# Mutations in a minibinder against a ribosomal protein acetyltransferase

The target was the [ribosomal protein bS18]-alanine N-acetyltransferase from Clostridia.

Target sequence: MPDVQIRALTEADVPAVHEIERLCFPMPWSEASILHDLTENPAARWLTLLEDGRLAAYAGMWLIIDEAHVTNVAVHPDFRRRGYGERILRALMDLARDTCMGLITLEVRRSNEAAQALYHKAGFLDVGYRKRYYEDNKEDALIMYCQL

Starting binder: NPELRRLNEENEEFMVEINKRIAEARRKGDTAALEEARREIEQKKREFLAALAEHGPPPPRQQ

Predicted starting complex, target first:
């Protein structure tokens, strides 16, 4: 069985996180933006999941007063279908609880059925839409939230 | 970023104080005080989100 570790993201992780960003998303954050959020944003919390020391997934959120806003959840394509998306998401939710957030919320593409199923399984509910939210294709976002 | 750190520290202190005010308002059944506290929380959220937008790149909209 592989060794799986979840821990806080560090500056040394940023190049690997950027690689996953480029592999997974049409509008990835730059390496500089990731580093800035990690080191200069006191609201930001980032977790990473490593399999045998290899960075397989990461997740981030912003702690805004009494609400956590998920900024990203991503799994390296080579590590998919191992339950790592759910594991990192639940760890992020535990961190939000431990920092006294009353709810956690996110936006997700209406076409991203796999992510929506993951969030529903974790207890998120659909609460609205943002029209033409995604700049690359003008797709609407589904807004989801979960009480913590 | 020193402005974000300052705002974050202010928000932590704000939450301690606003929760005390909410608890007192609930004990007294003071619905006006509860509504005022809710408005102040929403204003603080808007202010902090604006500061994040000004002092860092917006998060990518990817998932």
């Amino acid at each position: 069985m592989p060794d799986v570790q979840i821990r806080a993201l560090t500056e040394a992780d940023v190049p690997a996180v950027h690689e996953i960003e480029r592999l997974c998303f049409p509008m990835p954050w730059s390496e500089a933006s990731i580093l800035h959020d990690l080191t200069e944003n006191p609201a930001a919390r980032w977790l990473t999941l490593l399999e045998d020391g290899r960075l397989a997934a990461y997740a981030g959120m912003w702690l805004i007063i009494d609400e956590a806003h998920v900024t990203n959840v991503a799994v390296h394509p080579d590590f998919r279908r191992r339950g790592y998306g759910e594991r990192i998401l639940r760890a992020l939710m535990d961190l939000a609880r431990d920092t006294c957030m009353g709810l956690i919320t996110l936006e997700v593409r209406r076409s991203n059925e796999a992510a929506q199923a993951l969030y529903h399984k974790a207890g998120f509910l659909d609460v609205g839409y943002r029209k033409r939210y995604y700049e690359d294709n003008k797709e609407d976002a589904l807004i989801m939230y979960c009480q913590l | 970023n020193p402005e974000l750190r300052r705002l974050n520290e202010e928000n932590e202190e704000f939450m301690v104080e606003i929760n005390k005010r909410i608890a007192e308002a609930r004990r007294k059944g003071d619905t006006a005080a509860l509504e005022e506290a809710r408005r102040e929380i929403e204003q603080k959220k808007r202010e902090f989100l604006a500061a994040l937008a000004e002092h860092g790149p917006p998060p990518p909209r990817q998932q």

All structures and outcomes here are computational predictions, and none was measured in the laboratory.

## Trial 1: Gln63 to Tyr

The binder's last residue, Gln63, which hydrogen-bonded to the target's Arg109, Tyr119 and Tyr134, became Tyr. Predicted binding was reduced, and the binder could not be placed reliably. A bulky ring may not fit this polar network.

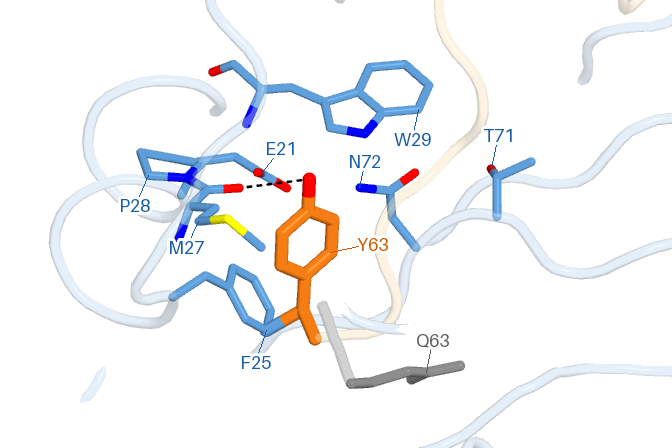
Gln63 to Tyr near the target's Phe25, Met27 and Asn72, with the old side chain gray, the new one orange and target residues blue. Each close-up shows one of several predicted models, with close polar atoms joined by dashes; a bond that most other predictions lack is treated as absent in the text.

## Trial 2: Leu4 to Gln, Arg61 to Gln

Leu4, in the first helix, touched the target's Pro42, while Arg61, in the binder's C-terminal tail, lay against Tyr133 and Tyr134. With Gln at both positions, predicted affinity fell sharply. No dependable complex emerged, and either mutation could have been responsible.

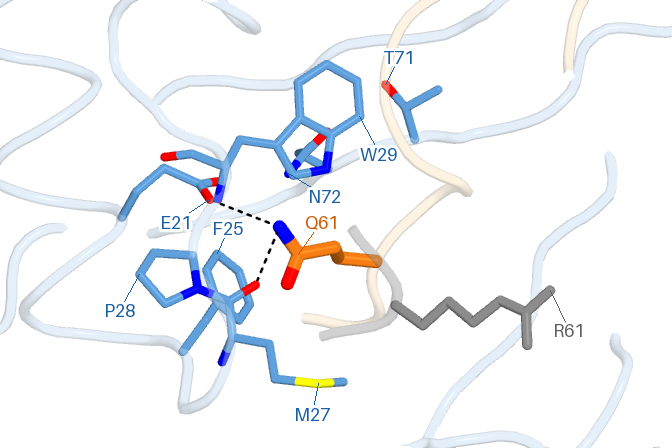
Arg61 to Gln, with the target's Phe25, Met27 and Trp29.

## Trial 3: Asn11 to Gln, Pro59 to Met, Pro60 to Arg

Asn11 contacted the target's Ile65. Both tail prolines touched the target's Trp29, and Pro59 also reached Trp62 and Thr71. The triple mutant was a poorer predicted binder, with an uncertain position on the target. Losing the prolines' rigid rings may have loosened the tail.

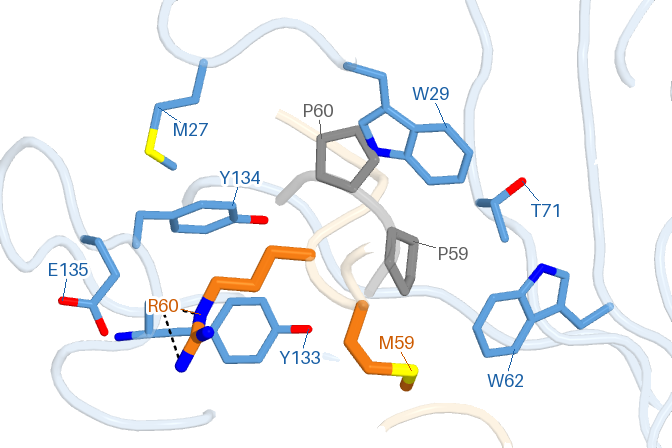
Pro59 to Met and Pro60 to Arg, with the target's Trp29, Trp62 and Thr71.

## Trial 4: Arg61 to Lys, Gln62 to Ala

Arg61 hydrogen-bonded to the backbone of the target's Tyr133, and Gln62 touched the target's Phe25 and Asn72. Predicted binding improved, making this the best design so far. Lys61 preserved arginine's contacts, Ala62 kept Phe25, and Gln63 gained a bond to the backbone of the target's Glu107. Smaller side chains may have let the tail settle.

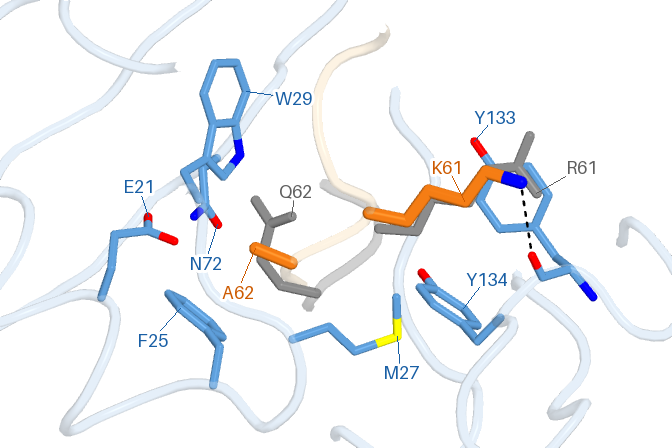
Arg61 to Lys and Gln62 to Ala, with the target's Phe25, Asn72, Tyr133 and Tyr134.

## Trial 5: Asn1 to Lys

The backbone of the binder's Asn1 hydrogen-bonded to the target's Glu40. Substituting Lys was predicted to diminish binding. Despite its complementary charge, Lys1 found no stable partner, and the distant tail's contacts also rearranged.

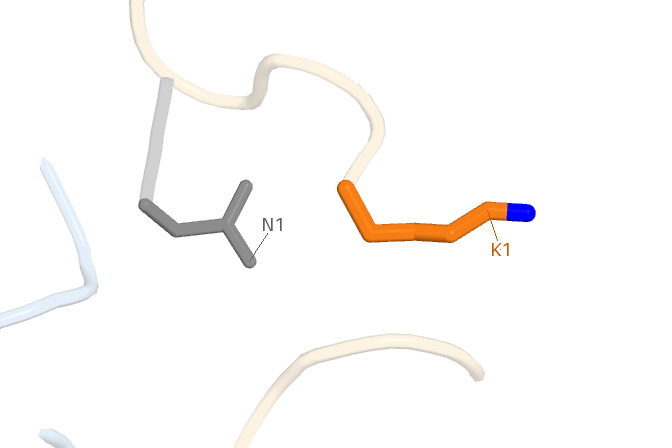
Asn1 to Lys, with the old binder overlaid on the new pose and no target residue close enough to draw.

## Trial 6: Lys44 to Gln, Leu49 to Gln

In the second helix, Lys44 rested on the target's Ile65, and Leu49 on Trp62 and Ile64. Changing both was expected to reduce affinity. The glutamines retained the isoleucine contacts, but Gln49 lost Trp62, suggesting that this greasy patch prefers leucine to a polar amide.

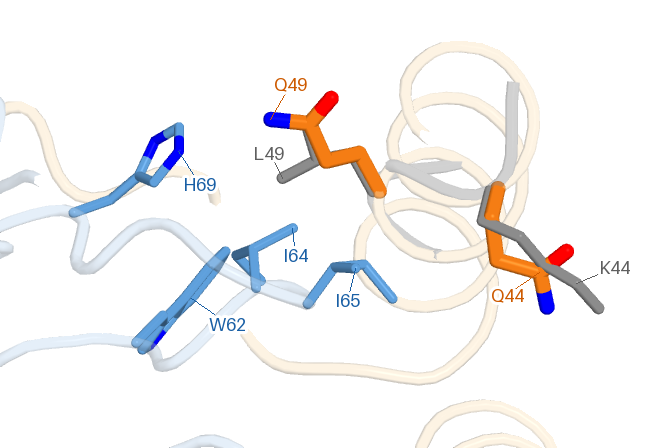
Lys44 and Leu49 to Gln, with the target's Trp62, Ile64 and Ile65.

## Trial 7: Leu52 to Gly, Pro60 to Leu

Leu52 leaned on the target's Trp62, and Pro60 on Pro28 and Trp29. Predicted binding was greatly reduced, and no trustworthy arrangement was found. Glycine removes a hydrophobic contact and tends to destabilize helices, although the lost proline may also have mattered.

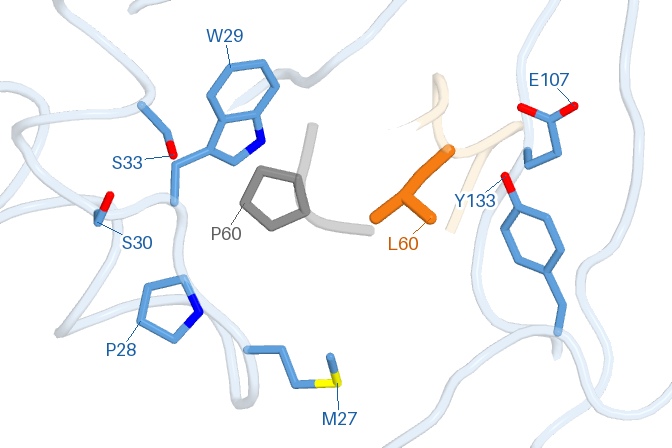
Pro60 to Leu, overlaid on the earlier design's pose, with the target's Pro28 and Trp29.

## Trial 8: Lys61 to Arg

Lys61, which lay against the target's Tyr133 and Tyr134, was returned to Arg. Predicted affinity fell. Arg61 held Tyr133 but lost Tyr134, and the tail gave up hydrogen bonds to the target's Trp29 and Glu107. The slimmer lysine probably fitted better, and may have contributed to the gain in trial 4.

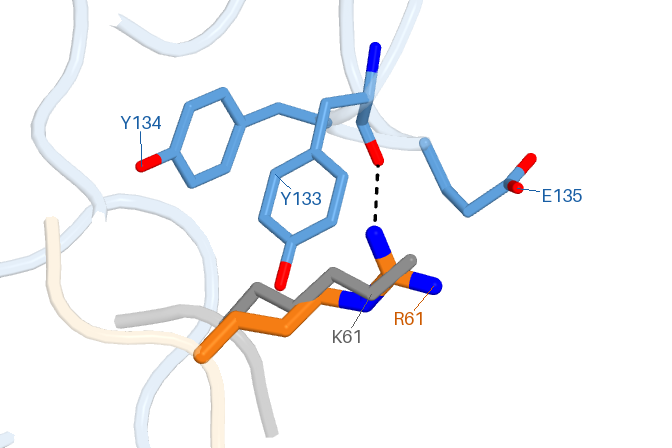
Lys61 to Arg, with the target's Tyr133, Tyr134 and Glu135.

## Trial 9: Asn11 to Asp, Lys61 to Arg

The same reversal beside the target's Tyr133 was paired with Asp in place of Asn11, which touched Ile65. This was a much poorer predicted binder, without a well-defined binding mode. The drop exceeded that for Arg61 alone, perhaps because a negative charge is costly beside the target's nonpolar Ile65 and acidic Asp66.

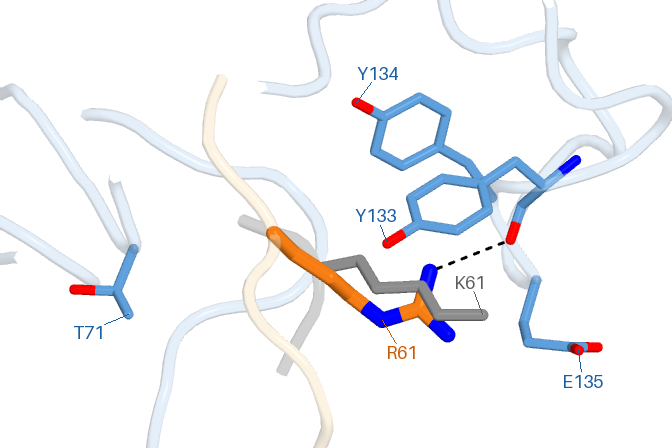
Lys61 to Arg, with the target's Thr71, Tyr133 and Tyr134.

## Trial 10: Phe48 to Met, Leu52 to Tyr, Pro57 to Glu

Phe48 contacted the target's Ala43 and Ile64, Leu52 met Trp62, and Pro57 only grazed Ser33. Together the mutations were predicted to diminish binding strongly, and the complex could not be modelled reliably. Tyr52 may have been too large, or Glu57 repelled by the target's Asp37 and Glu40.

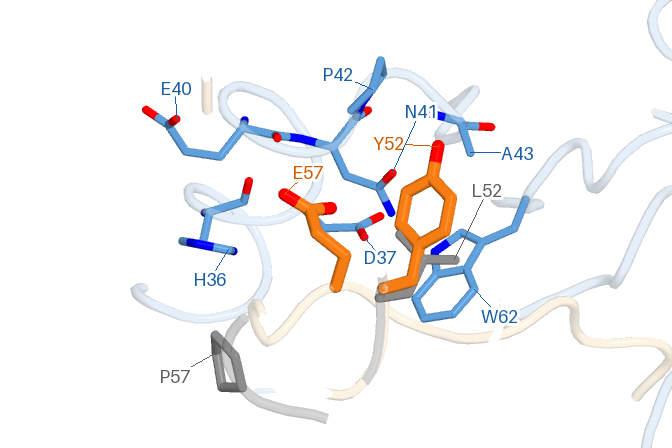
Leu52 to Tyr and Pro57 to Glu, overlaid on the earlier design's pose, with the target's Asp37, Glu40 and Trp62.

## Trial 11: Asn11 to Gln, Met15 to Val

Both original residues faced the target's Ile65 from the first helix. Predicted binding was reduced. Gln11 added a hydrogen bond to the backbone of the target's Leu63, and Val15 still reached Ile65, but the binder shifted. Lost contacts with the target's Pro42, Ala43 and Trp29 may have outweighed the gains.

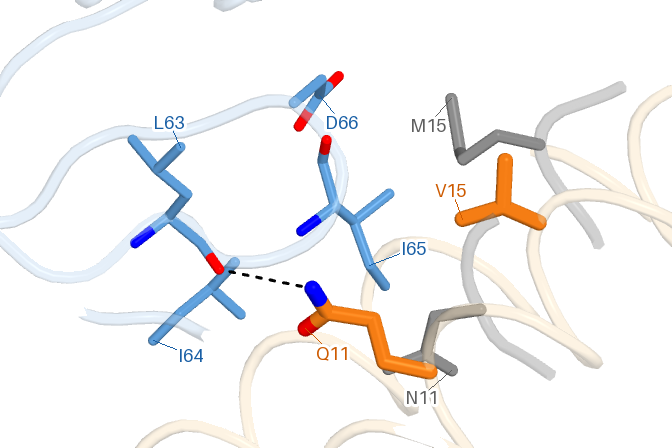
Asn11 to Gln and Met15 to Val, with the target's Leu63, Ile64 and Ile65.

## Trial 12: Pro60 to Ala

The binder's Pro60 sat against the target's Pro28 and Trp29, forming a backbone hydrogen bond to the latter. Alanine was expected to reduce affinity. Ala60 touched the target's Trp29, Trp62 and Thr71, but that bond disappeared and Pro59 lost both tryptophans. Proline's rigidity probably helped position the tail.

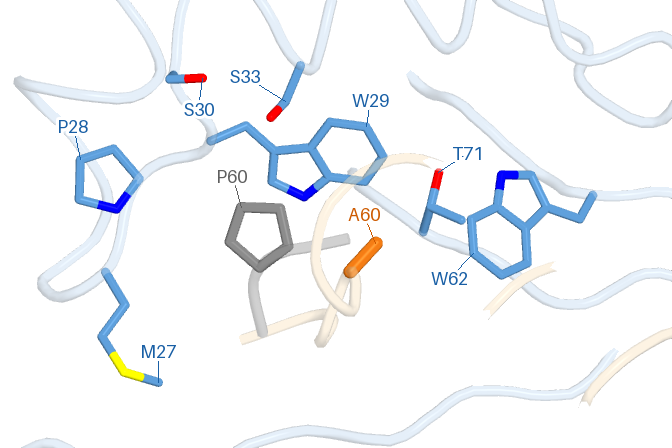
Pro60 to Ala, with the target's Pro28, Trp29, Trp62 and Thr71.

## Trial 13: Phe48 to Gln, Pro57 to Met

Phe48 covered the target's Ala43 and Ile64, whereas Pro57 merely brushed Ser33. Predicted affinity rose, and both mutations joined the best design so far. Gln48 hydrogen-bonded to the backbone of the target's Leu63 and Ile65, while Met57 reached His36, Glu40, Asn41 and Trp62. An amide suits an exposed strand edge, and flexible methionine can fill a gap, so either could explain the gain.

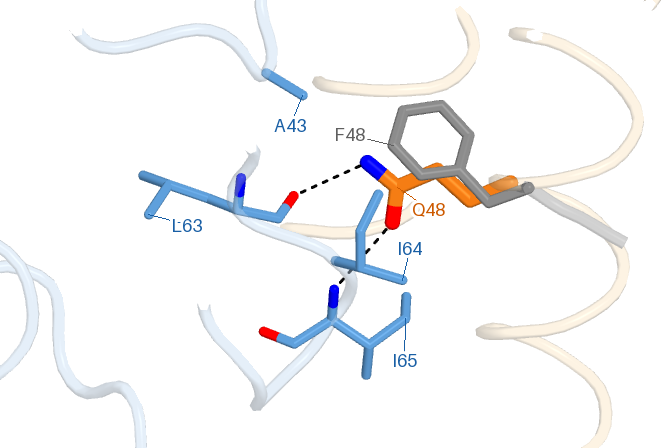
Phe48 to Gln, with the target's Ala43, Leu63, Ile64 and Ile65.

## Trial 14: Ala62 to Gly

The backbone of the binder's Ala62 now hydrogen-bonded to the target's Thr71 and Tyr134. Gly gave a better predicted binder and was carried forward. It kept only the Tyr134 bond, but the binder's Pro59, Pro60 and Lys61 gained contacts with the target's Trp62, Trp29 and Glu135, respectively. Removing the methyl group may have freed the tail to seat more closely.

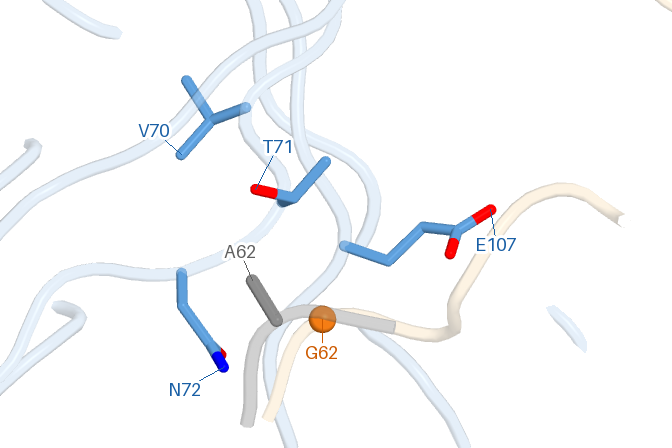
Ala62 to Gly, with the target's Thr71, Asn72 and Glu107.

## Trial 15: His55 to Gln

His55, late in the second helix, bonded through its backbone to the target's His36. With Gln, predicted affinity fell. The bond gave way to a glancing contact, and the tail lost interactions with the target's Trp29, Trp62 and Tyr133. Histidine may have helped orient the tail as it left the helix.

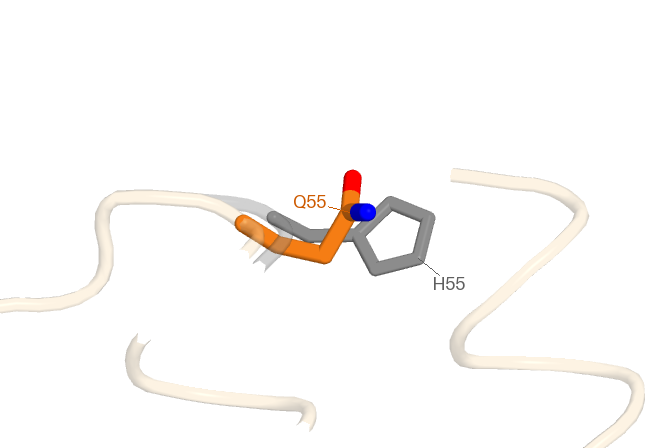
His55 to Gln, with no target residue close enough to draw.

## Trial 16: Asn19 to Arg, Ile41 to Met, Pro58 to Arg

Asn19 had no lasting partner, Ile41 skimmed the target's Ile65 and Asp66, and Pro58 scarcely reached Trp62. The combination was predicted to boost binding and became the best design so far. Arg19 hydrogen-bonded to the backbone of the target's Cys100, Met41 rested on Asp66, and Arg58 lay against Trp29 while bonding to the Met27 backbone. Longer side chains apparently reached unused surface, though their contributions were not separated.

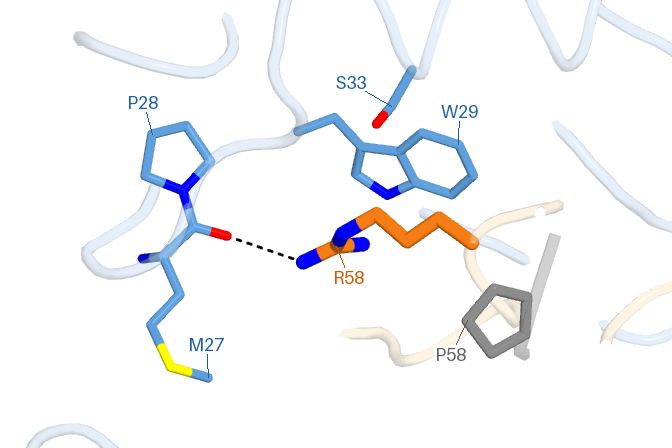
Pro58 to Arg, with the old binder overlaid on the new pose, beside the target's Met27 and Trp29.

## Trial 17: Asn1 to Ser, Glu13 to Ala, Lys61 to Arg

Asn1 bonded to the target's Glu40, Glu13 made no steady contact, and Lys61 engaged Tyr133 and Tyr134. Predicted binding was essentially unchanged, and the mutations were not kept. Ser1 preserved the Glu40 bond, Ala13 stayed off the interface, and Arg61 only grazed the tyrosines. New contacts between Gln63 and the target's Tyr119 may have offset the tail's losses.

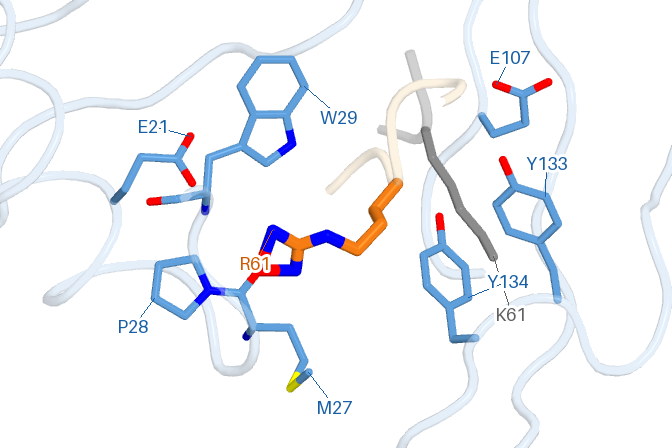
Lys61 to Arg, with the target's Met27, Tyr133 and Tyr134.

## Trial 18: Arg19 to Gln, Leu49 to Gln, Arg58 to Ile

Arg19 and Arg58 bonded to the target's backbone at Cys100 and Met27, and Leu49 touched Trp62 and Ile64. Replacing all three was expected to reduce affinity. Both bonds vanished, Ile58 left Trp29, and Gln49 again lost Trp62. Any of these losses could account for the result.

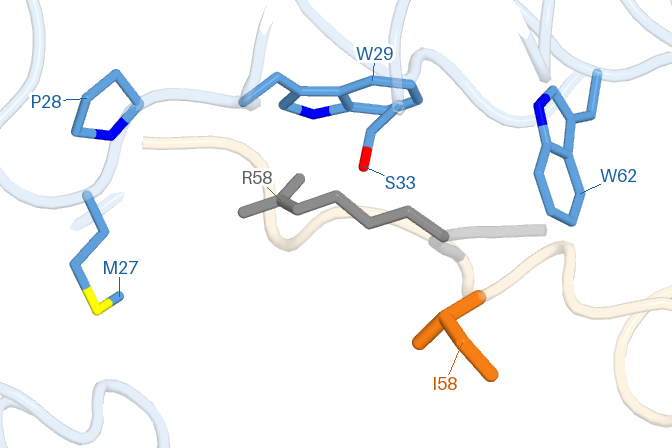
Arg58 to Ile, with the target's Met27, Trp29 and Trp62.

## What the predictions favor

The overall best design came from trial 16 and was a far better predicted binder than the start, with a confidently modelled interface. It carried Arg19, Met41, Gln48, Met57, Arg58, Lys61 and Gly62.

Final binder: NPELRRLNEENEEFMVEIRKRIAEARRKGDTAALEEARREMEQKKREQLAALAEHGMRPPKGQ

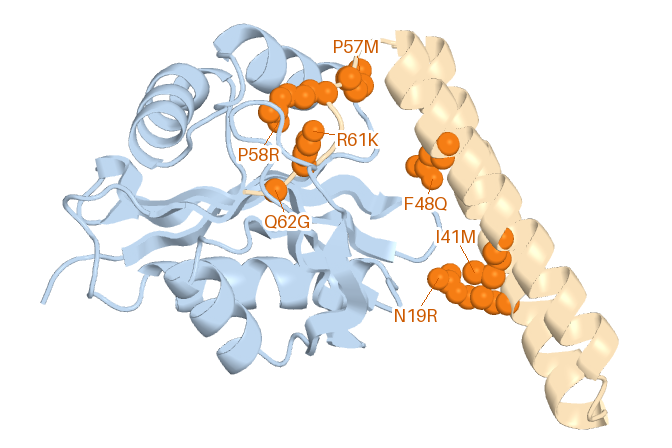
The final complex, with the target pale blue, the binder pale orange and side chains that differ from the start as orange spheres.

On the binder's helices, the predictions favored nonpolar Leu49 and Leu52 over the target's Trp62, Asn11 and Met15 beside Ile65, and an amide at position 48 for the strand backbone. Long side chains at 19, 41, 57 and 58 extended the interface. Most of this evidence came from combined mutations, and the salt bridges from Lys45 to the target's Asp66 and Glu67 were never probed.

Single mutations supported His55 and a tail with rigid Pro60, slim Lys61 against the target's tyrosines, minimal Gly62 and hydrogen-bonding Gln63. The predictions argued against Lys at position 1, a bulky ring at 63, loss of Pro60 and, less directly, an acid at 11 or a polar residue at 49.